# A nanobody against a RidA family protein

The surface this nanobody covers, on a RidA family protein from Pseudomonadota, is made mostly of loops, with a tryptophan and a glutamine contributed by strands. The structures and binding effects described here come from computation, not from measurements at the bench.

Target sequence: MGKRRSIDVEGFSHGANPIPAASRVGNIVMTGGVSGLDPATQTIPPDAAEQCRLMFANLRRILEAAGTSPDDVVKVTVWIRNQKVREVINPQWLAMFPNAASRPARHTLLNENLAGSLLIQCDAMAVITAG

Starting nanobody: EVQLVESGGGTVQPGGSLRLSCEVSGTIFSLYEMGWDRQAPGKQRELVATISTRGITYYADSVKGRFAISRDKDKNTVYLEMNNLKPEDTAVYYCDVSDVRDADIGGGTSWGQGTQVTVSS

Folding the sequences together gives this model.
């Protein structure tokens, strides 16, 4: 069992809060909050579908920085500001997890108090299998 | 510590206009959004509009085309111009500032004390 390591990814800080993009112990990876922040411009687009696309792209980059990939994801928790946002999830979900026999679990939860213009964010747990 | 002071609320007839102002003081994040939420009696707080430091705006569907958010960087002030007001716009309006990079749910936002907007004949 390895020592816990913080995974920092350029462009995916939590502002002034000392929260890494992900944390890893051995083969277990847990991300922090992942949003549709554009890492190049440091802006949130106003469109929910675009936020969702960026959120999944950011999740992939964070998983890769932690030494894992979407194939190792066990659970994704998705937070949405309102129920209309739910409709933008499945196109990105199916793109990242196309094999119906090998999808992670998902729970989608309402939170009307996401920061600023955030309409959607997620977090994920991955378990790296020994190869 | 960030402090926010709202002004400009009041009572207007349906179809009327109001302009809300929010002066922001204290430590300012380098990357943030400023905005307005509202809460009507017996209802949950609702995001109304935001504007980023780069001028990107967001509007709730219920106010699109009627409300306009803007900011004055020189005065550290955000404005909400509300036109064609309807009785359902009656609420306490809260100014906020958020560090949207802080995706720790329930954190990263500072709120003002609110200003009342009432739309009635």
């Amino acid at each position: 069992m390895g020592k816990r390591r913080s995974i920092d990814v350029e462009g995916f800080s939590h502002g002034a809060n000392p929260i890494p993009a992900a944390s890893r112990v051995g083969n277990i990876v847990m991300t922090g909050g992942v949003s549709g922040l554009d890492p190049a411009t440091q802006t949130i687009p106003p469109d929910a579908a675009e936020q969702c696309r960026l959120m999944f792209a950011n999740l992939r980059r964070i998983l890769e920085a932690a030494g894992t990939s979407p194939d190792d994801v066990v659970k994704v928790t998705v937070w949405i500001r309102n129920q209309k946002v739910r409709e933008v999830i499945n196109p990105q979900w199916l793109a990242m997890f196309p094999n119906a026999a090998s999808r992670p679990a998902r729970h989608t939860l309402l939170n009307e108090n996401l920061a600023g213009s955030l309409l959607i964010q997620c977090d994920a747990m991955a378990v790296i299998t020994a190869g | 510590e960030v402090q926010l002071v709202e002004s400009g609320g009041g009572t207007v007839q349906p179809g009327g206009s109001l302009r809300l102002s929010c002066e922001v003081s204290g430590t300012i994040f380098s990357l943030y959004e400023m905005g307005w939420d509202r809460q009507a009696p017996g209802k949950q707080r609702e995001l109304v509009a935001t504007i980023s430091t780069r001028g990107i705006t967001y509007y709730a569907d219920s106010v699109k085309g009627r409300f306009a958010i803007s900011r004055d960087k020189d005065k550290n002030t955000v404005y909400l111009e509300m036109n064609n007001l309807k009785p359902e716009d009656t609420a306490v309006y809260y100014c906020d500032v958020s560090d949207v990079r802080d995706a720790d749910i329930g954190g990263g936002t500072s709120w003002g004390q609110g200003t009342q907007v009432t739309v009635s004949s």

Numbering runs sequentially along each chain and follows no antibody scheme. At the start, the binder's CDR1 and CDR2 meet the target around Ser117 and from Thr41 to Pro46, while CDR3 spreads from His14 to Trp79. Every edit is in the binder, and each mutant is built on the best design so far and compared with it.

## Mutant 1

Is Glu33 to His with Gly107 to Lys a predicted improvement or a regression?

A large regression. Glu33 hydrogen-bonds to target Ser117, including its backbone, while Gly107 has no steady contact. The mutant cannot be placed on the target with confidence, so neither edit can be singled out.

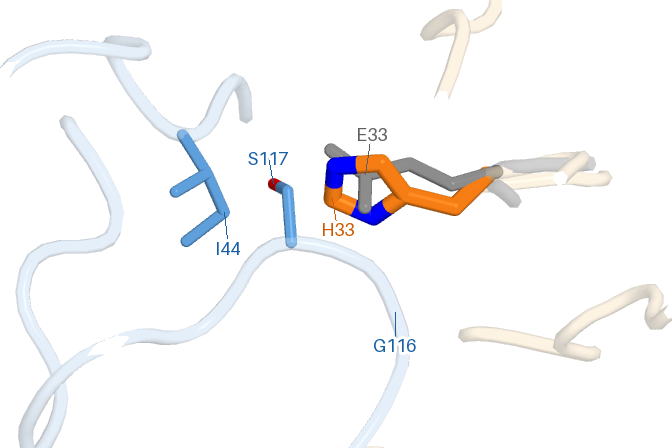
Glu33 to His, overlaid on the earlier pose near target Ile44, Gly116 and Ser117, with old side chains gray, new ones orange and target residues blue. Here and below, any dashes link polar atoms that lie close in one sampled model; the text follows the consensus of the predictions, so the two can differ.

## Mutant 2

If you tried Tyr58 to Thr, what would you expect for binding?

A predicted decline. In CDR2, Tyr58 rests against target Ser117 and Leu119, whereas threonine meets only Pro46. The shorter side chain probably cannot span this patch.

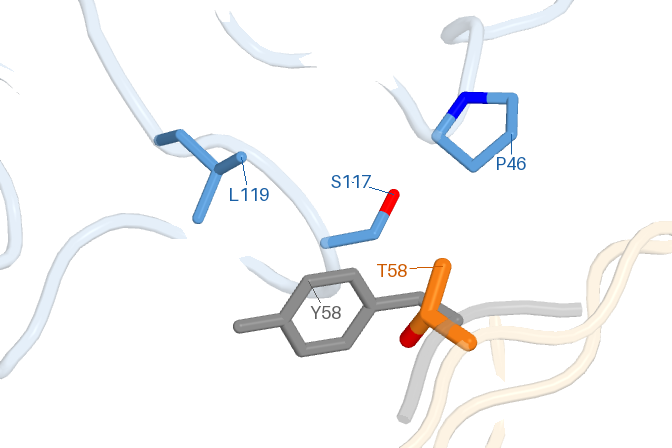
Tyr58 to Thr, with target Pro46, Ser117 and Leu119.

## Mutant 3

After Glu33 to Asp and Arg54 to Lys, is the binder predicted to attach better?

No, less well. Aspartate, one carbon shorter, loses the hydrogen bonds to target Ser117. Lysine gives up arginine's bond to the backbone of target Thr41 and its contact with Thr43, merely grazing Thr41 and Gln42. Both edits preserve charge, which suggests that reach and geometry matter.

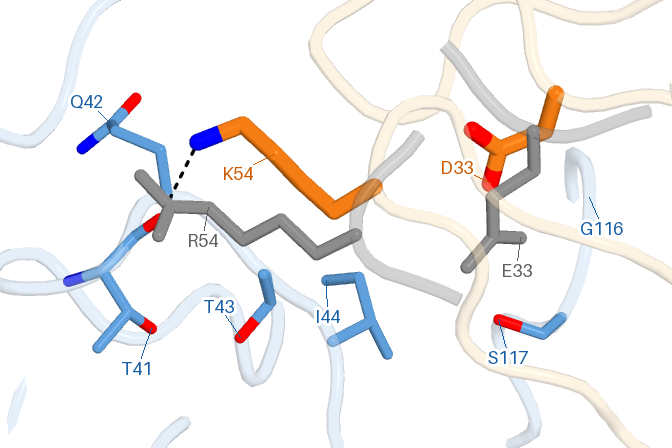
Glu33 to Asp and Arg54 to Lys, with target Thr41, Gln42, Thr43 and Ser117.

## Mutant 4

Would Val100 to Pro with Asp102 to Gln be expected to raise or lower binding?

Lower it, most likely. Proline keeps valine's contact with target Ile44, but glutamine lies against target Asn17 without aspartate's hydrogen bond. The backbone of binder Ala103 also loses its bond to target His14, so CDR3 may sit less snugly.

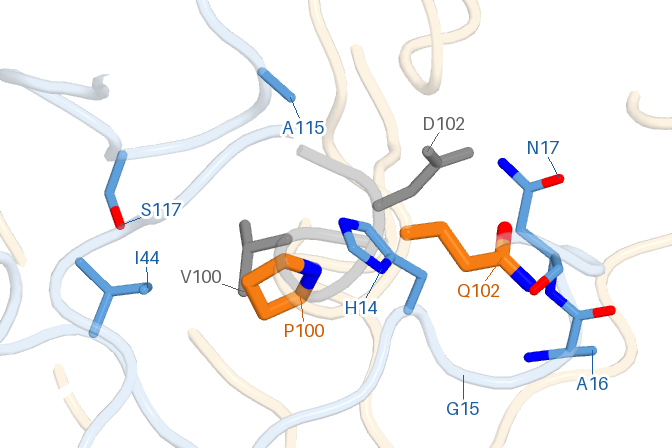
Val100 to Pro and Asp102 to Gln, with target His14, Asn17 and Ile44.

## Mutant 5

Does Tyr58 to Phe with Asp104 to Arg improve or worsen predicted binding?

It worsens it greatly. Tyr58 covers target Ser117 and Leu119, and Asp104 lies against target Ile19, but the mutant has no reliable placement. Reversing a charge is more drastic than removing a hydroxyl, though either could be responsible.

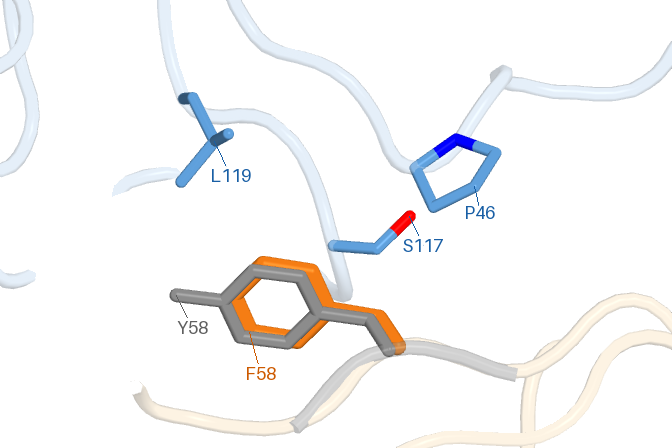
Tyr58 to Phe, with target Pro46, Ser117 and Leu119.

## Mutant 6

What would you anticipate from Asp99 to Gly with Gly107 to Arg?

A steep decline in predicted binding, with no dependable bound arrangement. Asp99 only brushes target Gly15 and Ala16, and Gly107 has no lasting partner, so contacts explain little. Adding one glycine and removing another may reshape CDR3.

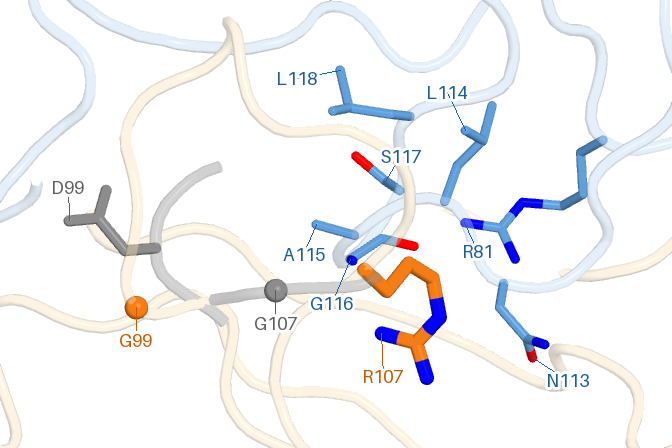
Asp99 to Gly and Gly107 to Arg, overlaid on the earlier pose near target Arg81 and Asn113 to Leu118.

## Mutant 7

With Ile56 to Leu and Asp99 to Asn, does the modelled binder hold on better?

No, less well. Ile56 touches target Thr43 and Pro46, while leucine keeps only Pro46. Asn99 remains peripheral, now near target His14 and Ala115. Binder Arg101 gains hydrogen bonds, but Ala103 loses its hold on target Gly33 and Gln121, which may outweigh them.

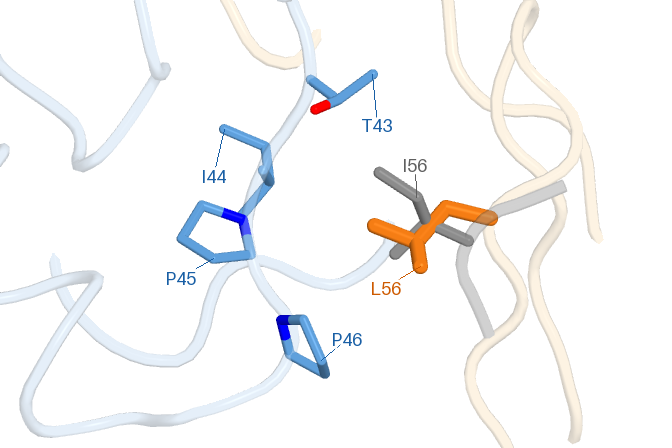
Ile56 to Leu, with target Thr43, Ile44, Pro45 and Pro46.

## Mutant 8

Should Tyr58 to Leu with Ala103 to Pro raise or lower predicted binding?

Raise it, and both edits are carried forward. Leucine keeps tyrosine's contacts with target Ser117 and Leu119 and adds Pro46. Proline lacks alanine's backbone hydrogen bond to target His14, but keeps the Gln121 bond and nestles against His14, Ile19 and Gly33. Broader nonpolar contact at either site could explain the gain.

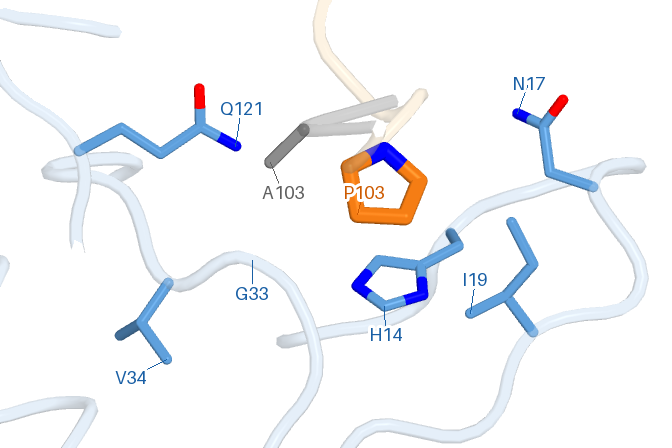
Ala103 to Pro, with target His14, Ile19, Gly33 and Gln121.

## Mutant 9

For predicted binding, is Ile105 to Pro a step forward or back?

Forward, and the edit is kept. Isoleucine touches target Trp79, Asn111 and Leu114, and proline only Trp79, while binder Leu47 regains a contact with target Arg81. These contacts do not readily explain the gain; proline may steady CDR3 in a suitable shape.

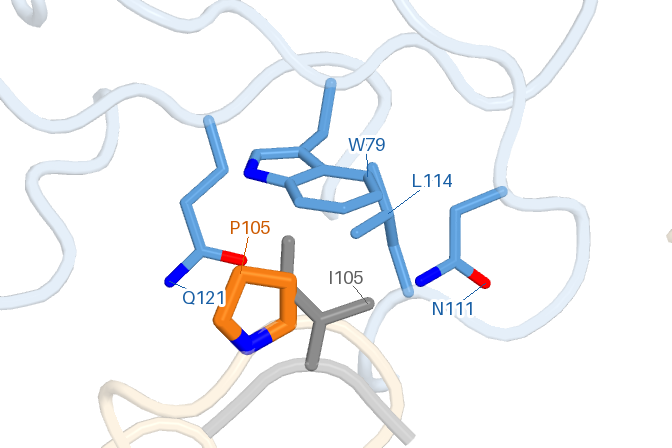
Ile105 to Pro, with target Trp79, Asn111, Leu114 and Gln121.

## Mutant 10

What would you expect from Arg54 to Lys with Ser98 to Asp?

A large drop in predicted binding. Lysine still touches target Thr43 but again misses the Thr41 backbone bond. Aspartate lies against target Gly116, losing serine's hydrogen bond to that backbone and its contact with Ala115. A charge may be poorly accommodated there, although the edits are not separated.

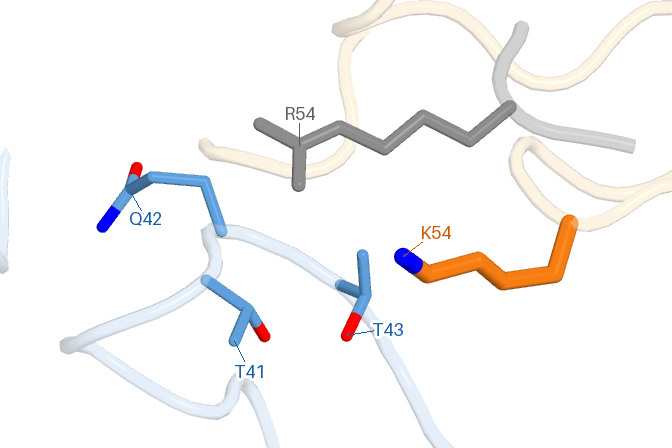
Arg54 to Lys, with target Thr41, Gln42 and Thr43.

## Mutant 11

After Val100 to Met and Arg101 to Leu, is attachment predicted to be better?

Yes, and both edits are carried forward. Valine reaches only target Ile44, while the longer, flexible methionine also meets Ala115, Gly116 and Leu118. Leucine forfeits arginine's hydrogen bonds to target Ser13 and Gln42, but stays against His14 and bonds to Asn17 through its own backbone. Better nonpolar coverage may outweigh the lost bonds.

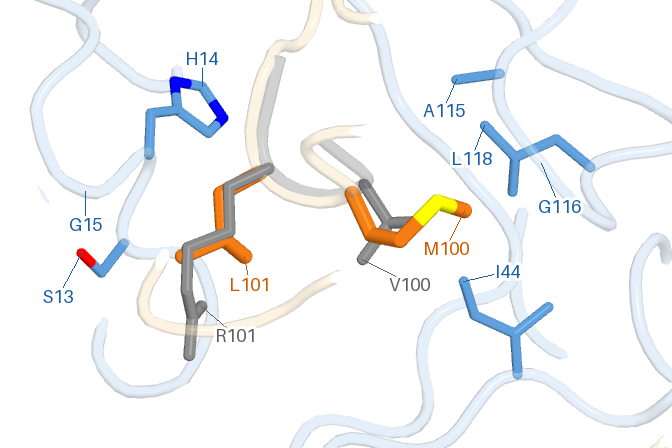
Val100 to Met and Arg101 to Leu, with target His14, Ile44, Ala115, Gly116 and Leu118.

## Mutant 12

Would Thr57 to Phe with Ser98 to Leu be expected to strengthen or weaken binding?

Weaken it sharply. Thr57 skims target Pro46, and phenylalanine finds no steady partner. Leu98 trades serine's Ala115 contact and Gly116 hydrogen bond for target Leu118, and binder Met100 loses target Ala115 and Gly116. Extra bulk at position 98 may crowd this loop.

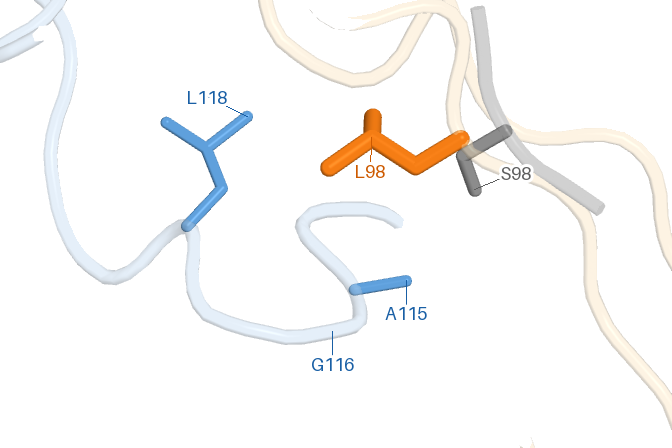
Ser98 to Leu, with target Ala115, Gly116 and Leu118.

## Mutant 13

Is Leu58 to Ser with Met100 to Gln a predicted improvement or a regression?

A large regression. Serine holds none of leucine's contacts with target Pro46, Ser117 and Leu119, and glutamine keeps only Ile44 of methionine's partners. Binder Ile56 also leaves target Thr43 and Pro46. Polar side chains seem ill suited to these largely nonpolar patches.

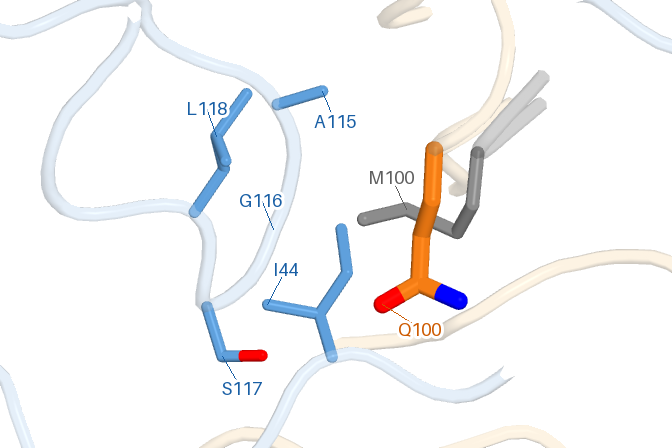
Met100 to Gln, with target Ile44 and Ala115 to Leu118.

## Mutant 14

What would you anticipate from Leu101 to Arg with Pro103 to Ala?

A steep predicted decline. Arginine recovers its bonds to target Ser13 and Gln42 but lacks leucine's backbone bond to Asn17. Alanine keeps target His14 and Gln121 while losing Ile19 and Gly33. Both edits restore starting residues, so Leu101, Pro103 or the pair appears important.

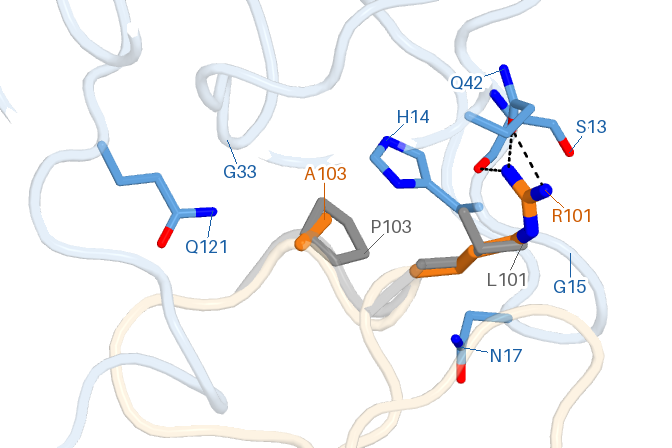
Leu101 to Arg and Pro103 to Ala, with target Ser13, His14, Asn17, Gly33, Gln42 and Gln121.

## Mutant 15

With Pro103 to Ser and Gly106 to Ala, is the binder predicted to attach better?

No, less well. Serine keeps much of proline's footprint and even hydrogen-bonds to the backbone of target Gly33. Position 106 only grazes target Asn111 and Asn113 with either residue, and binder Asp102 leaves target Asn17. The contacts explain little; the loop may miss proline's rigidity or glycine's freedom.

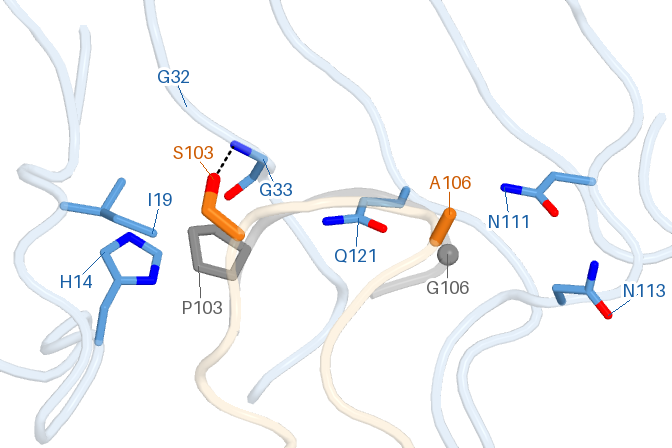
Pro103 to Ser and Gly106 to Ala, with target His14, Ile19, Gly33, Asn111, Asn113 and Gln121.

## Mutant 16

Should Leu58 to Ile with Asp102 to Pro raise or lower predicted binding?

Lower it greatly. Isoleucine, branched near the backbone like threonine, likewise touches target Pro46 but misses Ser117 and Leu119. Position 102 moves from target Asn17 to Leu118, suggesting that CDR3 rearranges. Either edit could account for the loss.

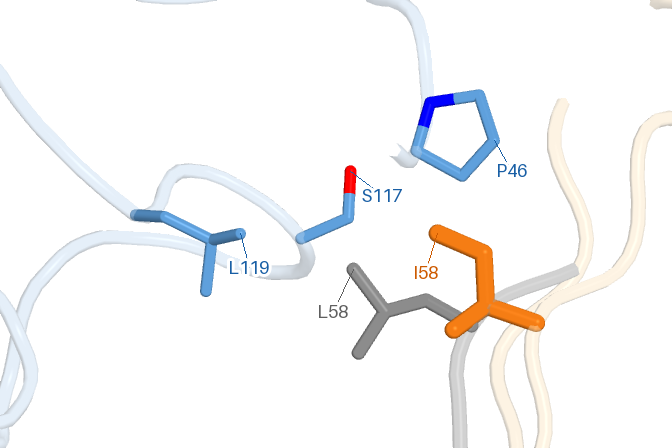
Leu58 to Ile, with target Pro46, Ser117 and Leu119.

## The best design overall

Mutant 11 is predicted to bind far better than the starting nanobody, and its interface is modelled with confidence. It carries Tyr58 to Leu, Val100 to Met, Arg101 to Leu, Ala103 to Pro and Ile105 to Pro.

Final nanobody: EVQLVESGGGTVQPGGSLRLSCEVSGTIFSLYEMGWDRQAPGKQRELVATISTRGITLYADSVKGRFAISRDKDKNTVYLEMNNLKPEDTAVYYCDVSDMLDPDPGGGTSWGQGTQVTVSS

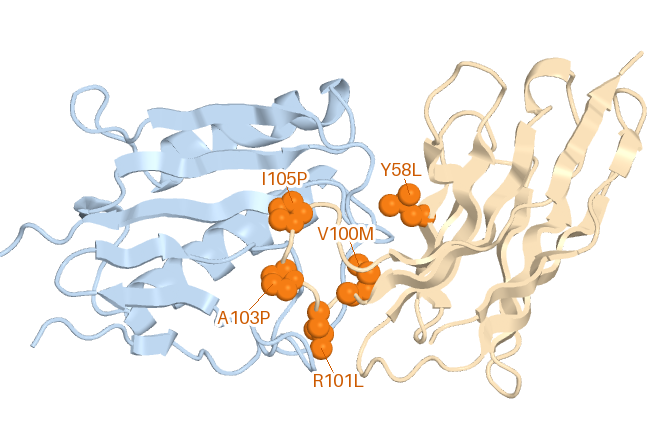
The final complex, with the target pale blue, the binder pale orange and side chains that differ from the start as orange spheres.

## What does this target want from a binder?

The predictions favor well-fitted nonpolar side chains: leucine at binder position 58 across target Pro46, Ser117 and Leu119, isoleucine at 56 beside it, and methionine at 100 between target Ile44 and Leu118. They also favor Leu101 against target His14, Pro103 against His14, Ile19 and Gly33, and Pro105 against Trp79. Of the retained edits, only Pro105 is tested alone.

They favor keeping the binder's hydrogen bonds to the target backbone: Glu33 to Ser117, Arg54 to Thr41 and the small Ser98 to Gly116. Binder Asp99 and Asp102 stay beside target Asn17.

The predictions argue against short or beta-branched residues at 58, glutamine at 100, bulk or charge at 98, lysine at 54, proline at 100 or 102, and positive charge at 104 or 107. Most of these warnings come from paired edits, so the blame on any one remains tentative.